Minibinder design against MopB: a residue-by-residue account

The target is the molybdenum-pterin-binding protein MopB from Bacteroidota, possibly a single domain of it.

Target sequence: MTKRQKYRIDCRIWIVGENGTFLGAGRVKLMQEIGKWGSISKAAKKLGMSYRKAWESVEAINMEAEKPLVVKTSGGKGGGGAILTLEGKKAIKNYLRIVKNTEVYITKQLQTF

Starting binder sequence: MLPADIFSEAFTPGEEDYILDFIFSGASLEEVQAFVARLKESATPAQRAVLERFEREYLSSEESLERFLELEARQ

A model of the two together, with the target as the first chain:
């Protein structure tokens, strides 16, 4: 029996902008699926969320960002879609780096508990 | 089942995005009705059936369109 492995830390990290939450795990996951599928509606289905929730999340993300992270492509009759901007790809990468580095740090702190 | 899922029965994900973005961007009942009428002009029979179901269920009044938007907020 290993007493030093008795605990783990679960943490939730979100980045707050001027008007509210900018990014968190759920929004980054939504952005990843949008980048993969090219569609907000398909990304929403893959994540088990409504289109409205996904659409509002994209609007909120873009409102907090200095430049749009997700842009809707105008297809007209042929359809639409969505893509990640360069800024969107960077934001995902930065968020994941912050989470990873934080988890490493706080896990190390738990070892002296 | 979410109300917006009706469109996936006959429309591609890109076409769904196009339709749903218009509806959720603050279009009035009259604007959505006109938009759907235009979509039907080039619709396949399956797409037309889906659009006609949407019209009957959610475009008969402002209250019915608001119900669509509220039900979509559930999840």
């Amino acid at each position: 029996m290993t007493k030093r492995q008795k605990y783990r830390i679960d943490c939730r990290i979100w980045i707050v902008g001027e008007n509210g939450t900018f990014l968190g795990a759920g929004r980054v996951k939504l952005m990843q699926e949008i980048g993969k599928w090219g569609s907000i509606s398909k990304a929403a289905k893959k994540l088990g969320m409504s289109y409205r929730k996904a659409w509002e999340s994209v609007e909120a993300i873009n409102m907090e960002a200095e430049k749009p992270l997700v842009v809707k492509t105008s297809g007209g009759k042929g359809g639409g879609g969505a893509i990640l901007t360069l800024e969107g790809k960077k934001a995902i990468k930065n968020y994941l780096r912050i989470v990873k580095n934080t988890e490493v740090y706080i896990t190390k702190q738990l070892q002296t508990f | 089942m979410l109300p917006a899922d009706i469109f996936s029965e006959a429309f591609t994900p890109g076409e769904e995005d196009y339709i749903l973005d218009f509806i959720f961007s603050g279009a009035s009942l009259e604007e959505v009705q006109a938009f759907v009428a235009r979509l039907k002009e080039s619709a396949t029979p399956a797409q037309r059936a889906v659009l006609e179901r949407f019209e009957r269920e959610y475009l008969s009044s402002e209250e019915s369109l608001e119900r669509f938007l509220e039900l979509e907020a559930r999840q």

Structures, contacts and effects on binding were all computed from models and interface scores; none of them was measured in an experiment.

The first trial combined two replacements in the binder, Leu20→Glu and Glu72→Tyr. Leu20, in the binder's second helix, lay against the target's Tyr51. Glu72, near the end of the fifth helix, rested on the target's Arg52, and its backbone hydrogen-bonded to the target's Ser50. The pair scored far below the starting design, which stayed the best design so far. The model gave no reliable placement for the variant, so its new contacts are unknown. One likely factor is that Glu20 puts a charge where a greasy side chain had met an aromatic ring, but the trial does not separate the two changes.

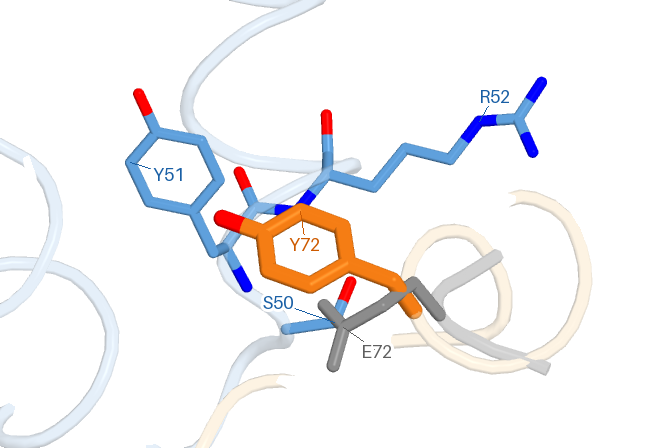
Close-up of Glu72→Tyr laid onto the earlier design's pose, with the old side chain in gray, the new one in orange and the target's Ser50, Tyr51 and Arg52 in blue. Dashes in these pictures mark polar contacts in a single prediction; some don't hold up in repeat predictions, and the text doesn't count them.

The second trial made three replacements in the starting design: Asp17→Leu, Asp21→Asn and Ala73→Ser. Asp17, in the second helix, hydrogen-bonded to the target's Ser39 and Ser41, including the backbones of Ile40 and Ser41. One turn further on, Asp21 formed a hydrogen bond with the target's Trp55 and a salt bridge with its Lys72. Ala73, in the fifth helix, sat against the target's Arg52. The set is predicted to be severely damaging, and the starting design was kept. No trustworthy pose came out of the modelling. Leucine cannot form the side-chain hydrogen bonds that Asp17 made, which probably contributed, though the share of each change is unknown.

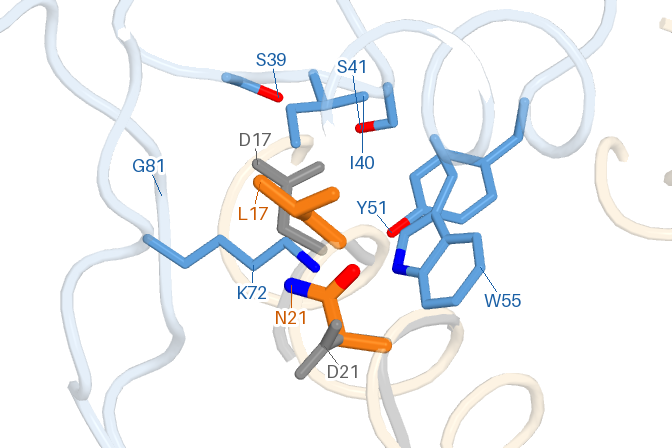
Close-up of Asp17→Leu and Asp21→Asn laid onto the earlier design's pose, with the target's Ser39, Ile40, Ser41, Tyr51, Trp55, Lys72 and Gly81.

In the third trial the binder took Gly14→Asp, Tyr18→Arg and Glu72→Phe. Gly14, at the start of the second helix, shared a backbone-to-backbone hydrogen bond with the target's Gly80. Tyr18 lay over the target's Gly76 and Gly79, and Glu72 made the contacts with Ser50 and Arg52 already described. Predicted binding was far weaker, and the starting design remained the best. The binder could not be placed with confidence. Arg18 may have been unwelcome because it brings a positive charge to a region that includes the target's Lys77, but any of the three could be responsible.

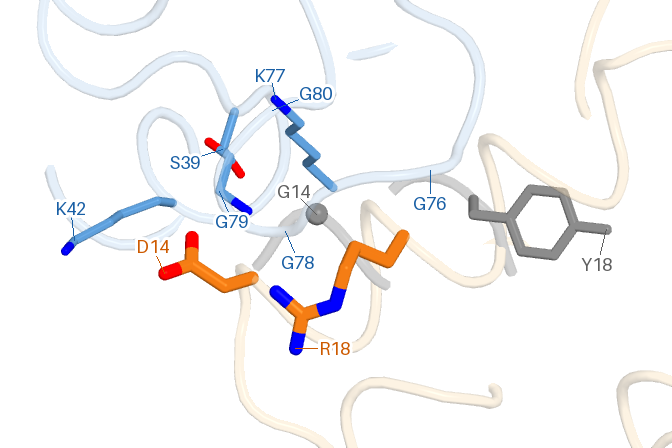
Close-up of Tyr18→Arg and Gly14→Asp, with the target's Ser39, Lys42, Gly76, Lys77, Gly78, Gly79 and Gly80.

The fourth trial paired Leu20→Thr with Asp21→Gln, neighbors in the second helix. Leu20 touched the target's Tyr51, while Asp21 reached the target's Trp55 and Lys72. This pair is predicted to destabilize the complex strongly, so the starting design was carried forward again. The model settled on no dependable arrangement. Threonine is smaller and more polar than leucine and would probably cover Tyr51 less well; glutamine also gives up the charge that had faced Lys72. The two effects cannot be told apart here.

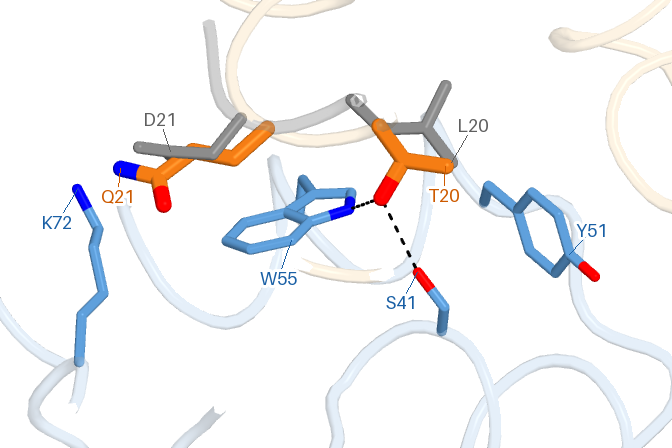
Close-up of Asp21→Gln and Leu20→Thr, with the target's Ser41, Tyr51, Trp55 and Lys72.

The fifth trial replaced Pro13→Val and Glu72→Ser. Pro13, at the start of the second helix, made a backbone hydrogen bond to the target's Ser41 and rested on its Lys42. Glu72 again contributed its contacts with the target's Ser50 and Arg52. The variant scored far below the best design so far, which did not change. Its pose was too uncertain to read. Serine is shorter than glutamate and carries no charge, so it probably offers Arg52 less, but the valine may have mattered just as much.

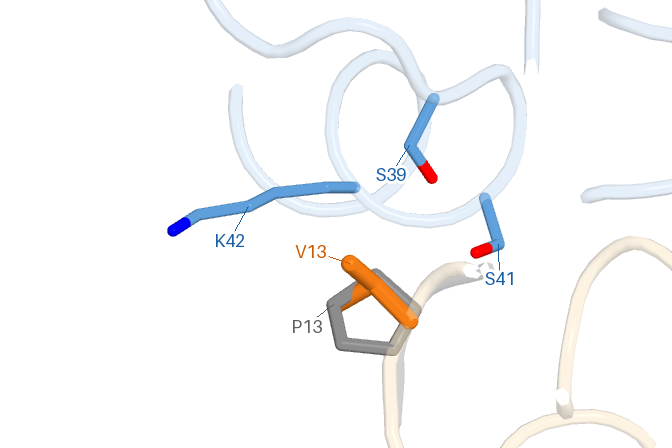
Close-up of Pro13→Val, with the target's Ser39, Ser41 and Lys42.

The sixth trial brought Gly14→Asn together with Asp21→Asn. Before the change, Gly14 offered the target's Gly80 only its backbone, and Asp21 held the target's Trp55 and Lys72. The pair is predicted to stabilize the complex, and it became the best design so far. Asn14 kept the backbone bond to Gly80, rested on Gly79 and Gly80, and added a side-chain hydrogen bond to Gly80's backbone. Asn21 lost the salt bridge but still hydrogen-bonded to Trp55 and Lys72, and its backbone bonded to the target's Tyr51. Hydrogen bonds from the binder's Pro13 and Glu16 to the target's Ser41 disappeared from this model. The gain may come from asparagine having a polar side chain where glycine has none, though Asn21 could share the credit.

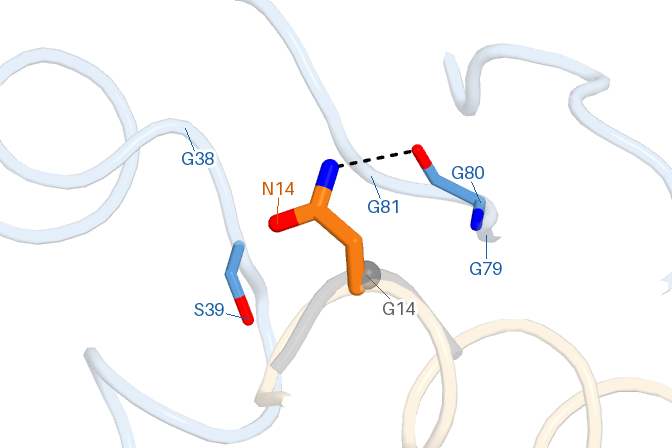
Close-up of Gly14→Asn, with the target's Gly38, Ser39, Gly79, Gly80 and Gly81.

The seventh trial changed Met1→Gln, at the loose start of the binder, and Phe35→Glu, in its third helix. Neither old residue had a lasting contact with the target. The two together scored above the best design so far and were carried forward. The new residues did not touch the target either, and the binder's Tyr18 lost its contacts with the target's Gly76 and Lys77. The contacts therefore do not explain the predicted gain.

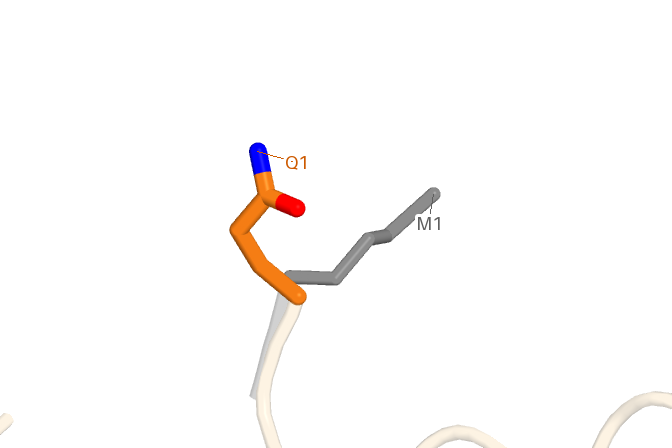
Close-up of Met1→Gln, with no target residue close enough to be drawn.

The eighth trial, built on that design, combined Leu20→Glu with Asn21→Ile. Leu20 still lay against the target's Tyr51. Asn21 hydrogen-bonded to the target's Trp55 and Lys72 through its side chain and to Tyr51 through its backbone. Predicted binding was much weaker, and the best design so far was unchanged. No pose could be relied on. Isoleucine has no polar group to hydrogen-bond with Trp55 or Lys72, a plausible part of the loss alongside the charge introduced at position 20.

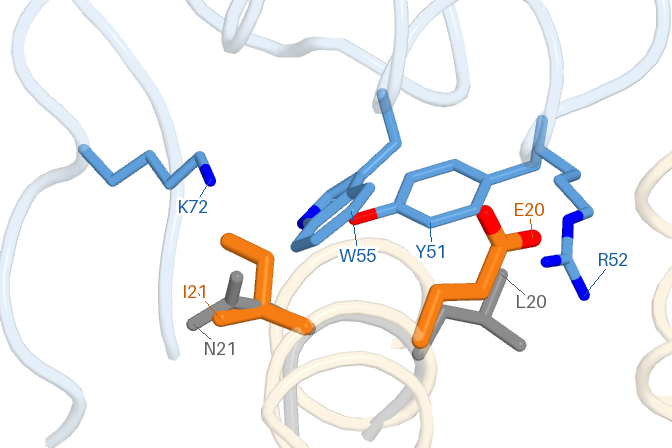
Close-up of Asn21→Ile and Leu20→Glu laid onto the earlier design's pose, with the target's Tyr51, Arg52, Trp55 and Lys72.

The ninth trial replaced Asn14→Gln and Gln75→Val. Asn14 had its backbone bond to the target's Gly80 and lay against that same residue, while Gln75, the binder's last residue, only grazed the target's Ser50. The pair is predicted to be tolerated, with essentially no change in score, and the existing design was kept. Gln14 preserved both contacts with Gly80, which may be why little changed. Val75 had no lasting contact, and the binder's Asp17 no longer touched Gly80.

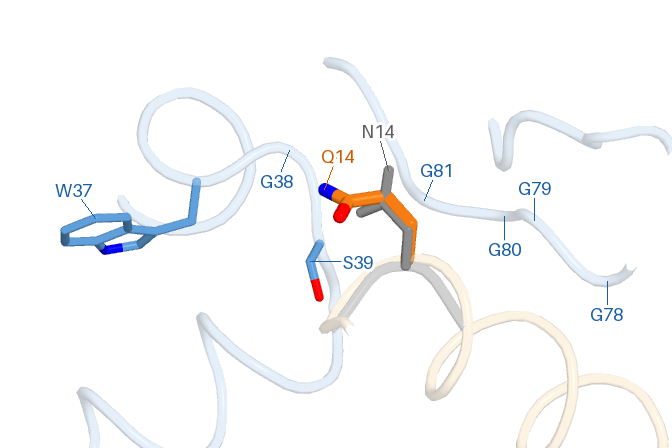
Close-up of Asn14→Gln, with the target's Trp37, Gly38, Ser39, Gly78, Gly79, Gly80 and Gly81.

The tenth trial made Asp17→Leu, Leu20→Glu and Glu72→Asp at once. Asp17 was hydrogen-bonded to the target's Ser39, Ile40 and Ser41, Leu20 covered Tyr51, and Glu72 met Ser50 and Arg52. The triple change is expected to hurt badly, and the best design so far stood. The modelled placement was unreliable. A greasy residue at 17 and a charged one at 20 reverse the character of both contacts, a likely cause. Asp72 keeps the negative charge but is shorter, and its own effect is hidden.

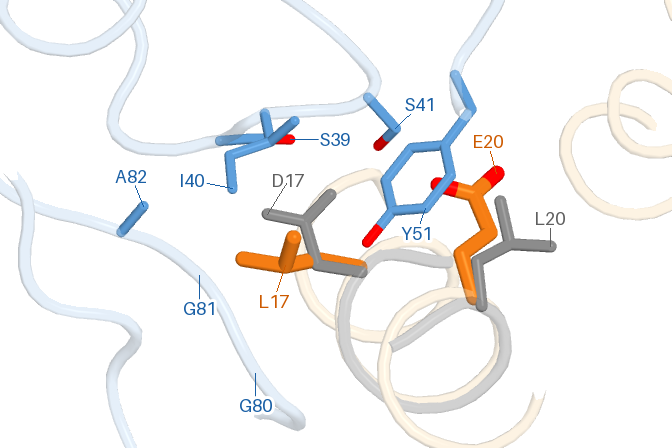
Close-up of Asp17→Leu and Leu20→Glu laid onto the earlier design's pose, with the target's Ser39, Ile40, Ser41, Tyr51, Gly80, Gly81 and Ala82.

The eleventh trial introduced Tyr18→His, Leu69→Phe and Gln75→Asn. Tyr18 rested on the target's Gly75 and Gly79, Leu69 in the fifth helix made a backbone hydrogen bond to the target's Arg52, and Gln75 brushed Ser50. The set is predicted to be advantageous, and it became the best design so far. Yet His18 made only slight contact with Gly80, Phe69 had no steady contact, and Asn75 lightly met Ser50 and Lys53. With contacts lost rather than gained overall, the model offers no clear reason for the improvement.

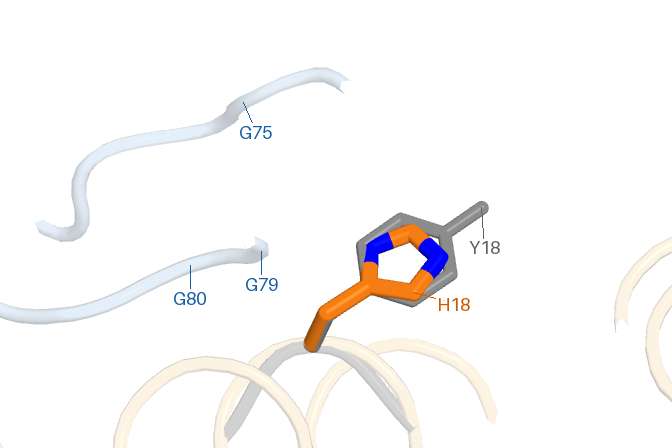
Close-up of Tyr18→His, with the target's Gly75, Gly79 and Gly80.

The twelfth trial changed three residues of the third helix: Val32→Ile, Arg38→Glu and Leu39→Met. None had a steady contact with the target. The score stayed level, and the best design so far was retained. The new side chains did not reach the target either, which fits the lack of any predicted effect, even with a reversal of charge at position 38.

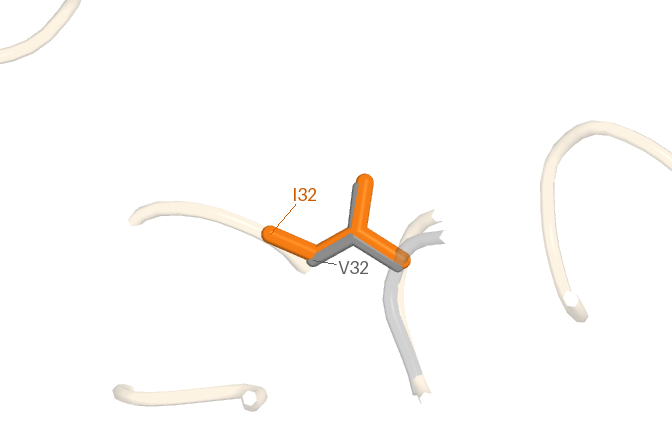
Close-up of Val32→Ile, with no target residue close enough to be drawn.

The thirteenth trial took Asn14→Gly, Glu15→Gln and Ala73→Gln. Asn14 bonded to and lay against the target's Gly80, Glu15 lightly touched Gly78 and Gly80, and Ala73 rested on Arg52. Together they scored below the best design so far, which was kept. Gly14 held the backbone bond but lost the other contact with Gly80. Gln15 brushed Lys77 and the three glycines after it, and Gln73 even added a backbone hydrogen bond to Arg52. Losing the asparagine side chain may explain the drop, but the bulkier Gln73 remains another candidate.

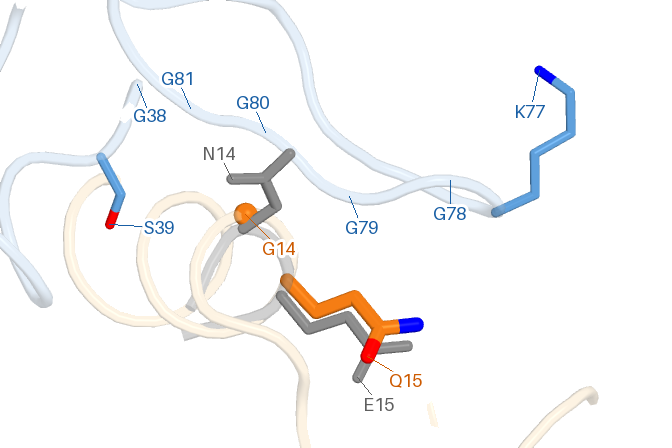
Close-up of Asn14→Gly and Glu15→Gln, with the target's Gly38, Ser39, Lys77, Gly78, Gly79, Gly80 and Gly81.

The fourteenth trial paired Phe24→Leu with Glu72→Arg. Phe24, toward the end of the second helix, nestled among the target's Tyr51, Arg52 and Trp55, and Glu72 lay against Arg52. Predicted binding fell steeply, leaving the best design so far in place. The variant had no convincing pose. Arg72 would set one positive charge near another, and Leu24 lacks an aromatic ring; either could be behind the loss.

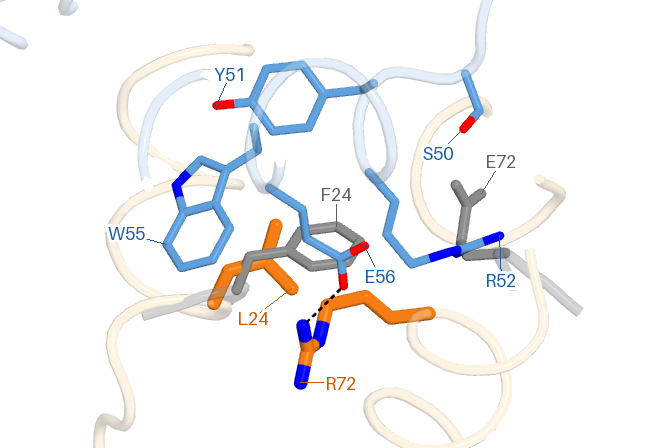
Close-up of Phe24→Leu and Glu72→Arg, with the target's Ser50, Tyr51, Arg52, Trp55 and Glu56.

The fifteenth trial combined Pro13→Ala and Glu16→Asp. Pro13 bonded through its backbone to the target's Ser41 and rested on Lys42, while Glu16 touched Ser41 and formed a salt bridge with Lys45. The pair is predicted to be damaging, though not drastically, and was not carried forward. Ala13 stayed on Lys42, but its backbone bonded to Ser39 instead. Asp16 hydrogen-bonded to Ser41 and lost Lys45, which the binder's Asp5 picked up, and Asp17 lost its hydrogen bond to Ser41. Aspartate's shorter side chain may account for the lost salt bridge; how much the alanine added is unclear.

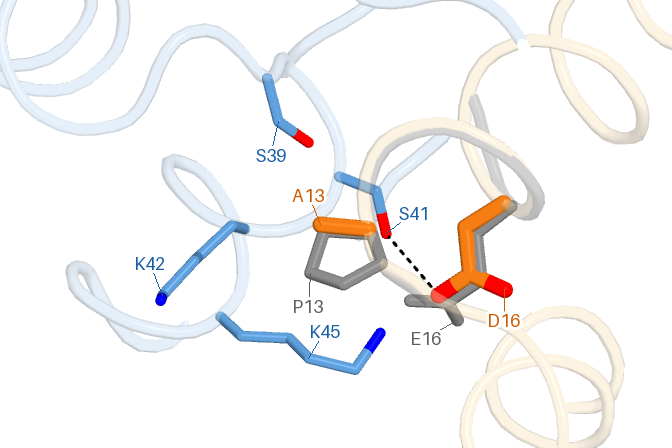
Close-up of Pro13→Ala and Glu16→Asp, with the target's Ser39, Ser41, Lys42 and Lys45.

The sixteenth trial replaced Glu15→Gln and Arg74→Gln. Glu15 made faint contact with the target's Gly78 and Gly80, and Arg74, in the fifth helix, had no steady contact. The change is predicted to be neutral, and the best design so far was kept. Gln15 only skimmed Gly79, and Gln74 stayed clear of the target. Since neither position held much of the interface, a change in charge there probably costs little.

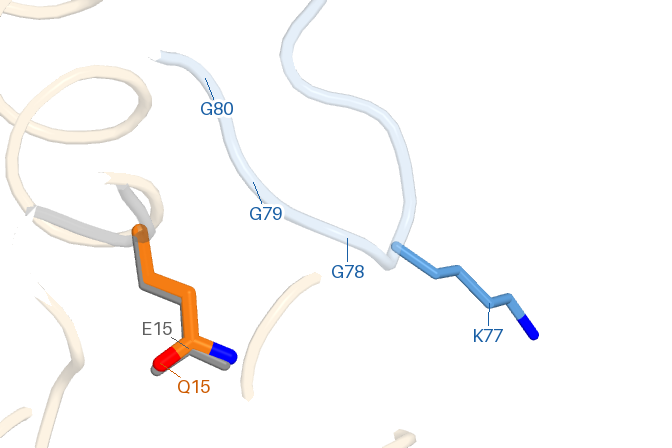
Close-up of Glu15→Gln, with the target's Lys77, Gly78, Gly79 and Gly80.

The seventeenth trial made Asn14→Asp, Leu20→Tyr and Ser25→Lys. Asn14 bonded to and rested on the target's Gly80, Leu20 covered Tyr51, and Ser25 slightly touched Trp55. The set scored far below the best design so far, which again stood. No firm pose emerged. Tyrosine is much bulkier than leucine and may not fit against Tyr51, but the new charges at 14 and 25 could also have contributed.

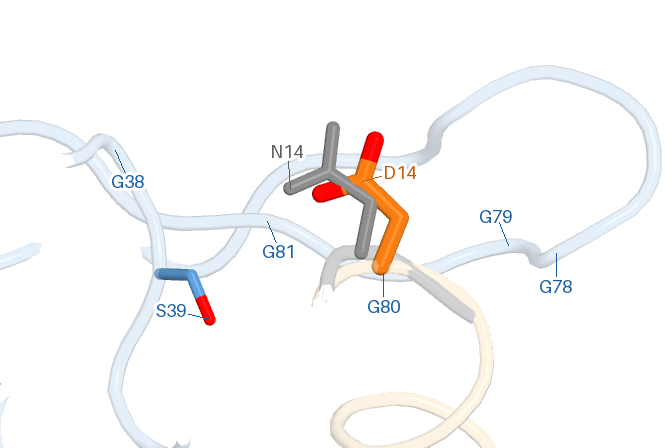
Close-up of Asn14→Asp, with the target's Gly38, Ser39, Gly78, Gly79, Gly80 and Gly81.

The overall best is therefore the design from the eleventh trial, which carries Met1→Gln, Gly14→Asn, Tyr18→His, Asp21→Asn, Phe35→Glu, Leu69→Phe and Gln75→Asn. Its predicted binding is far stronger than that of the starting design.

Final binder sequence: QLPADIFSEAFTPNEEDHILNFIFSGASLEEVQAEVARLKESATPAQRAVLERFEREYLSSEESLERFFELEARN

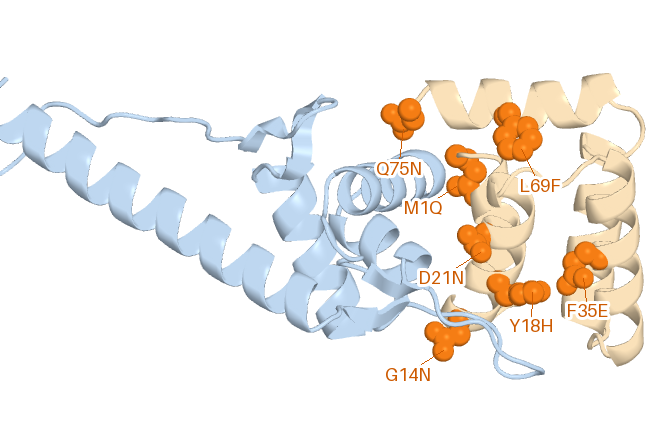
The whole final complex, with the target in pale blue, the binder in pale orange and the side chains that differ from the start as orange spheres.

Taken together, the predictions favor a binder whose second helix carries most of the interface. Position 17 favors aspartate, which hydrogen-bonds to the target's Ser39, Ile40 and Ser41; both sets with leucine there failed. Position 16 favors glutamate, long enough to pair with Lys45. Position 20 favors leucine against Tyr51: glutamate, threonine and tyrosine all appeared in sets that scored far lower. Position 21 favors a small polar side chain for Trp55 and Lys72. Asparagine served in the best design, whereas glutamine and isoleucine appeared only in failing pairs. Position 24 favors phenylalanine among Tyr51, Arg52 and Trp55, on the evidence of one combined trial.

Beside the target's glycine-rich loop, position 14 favors asparagine or glutamine, which scored alike; aspartate occurred only in failing sets. Proline at 13 and alanine at 73 are the safer choices. Glutamate at 72 is best kept near Arg52, since every set that replaced it scored far lower, even the one with aspartate. Most of these changes came in company, so the lessons for single positions remain tentative. What to avoid is clearer: greasy residues in place of the polar ones facing Ser39 to Ser41 and Lys72, and charge or extra bulk against Tyr51. Positions away from the target, such as 32, 38, 39 and 74, tolerated change, and the gain seen with Met1→Gln and Phe35→Glu shows that contacts alone do not account for every prediction.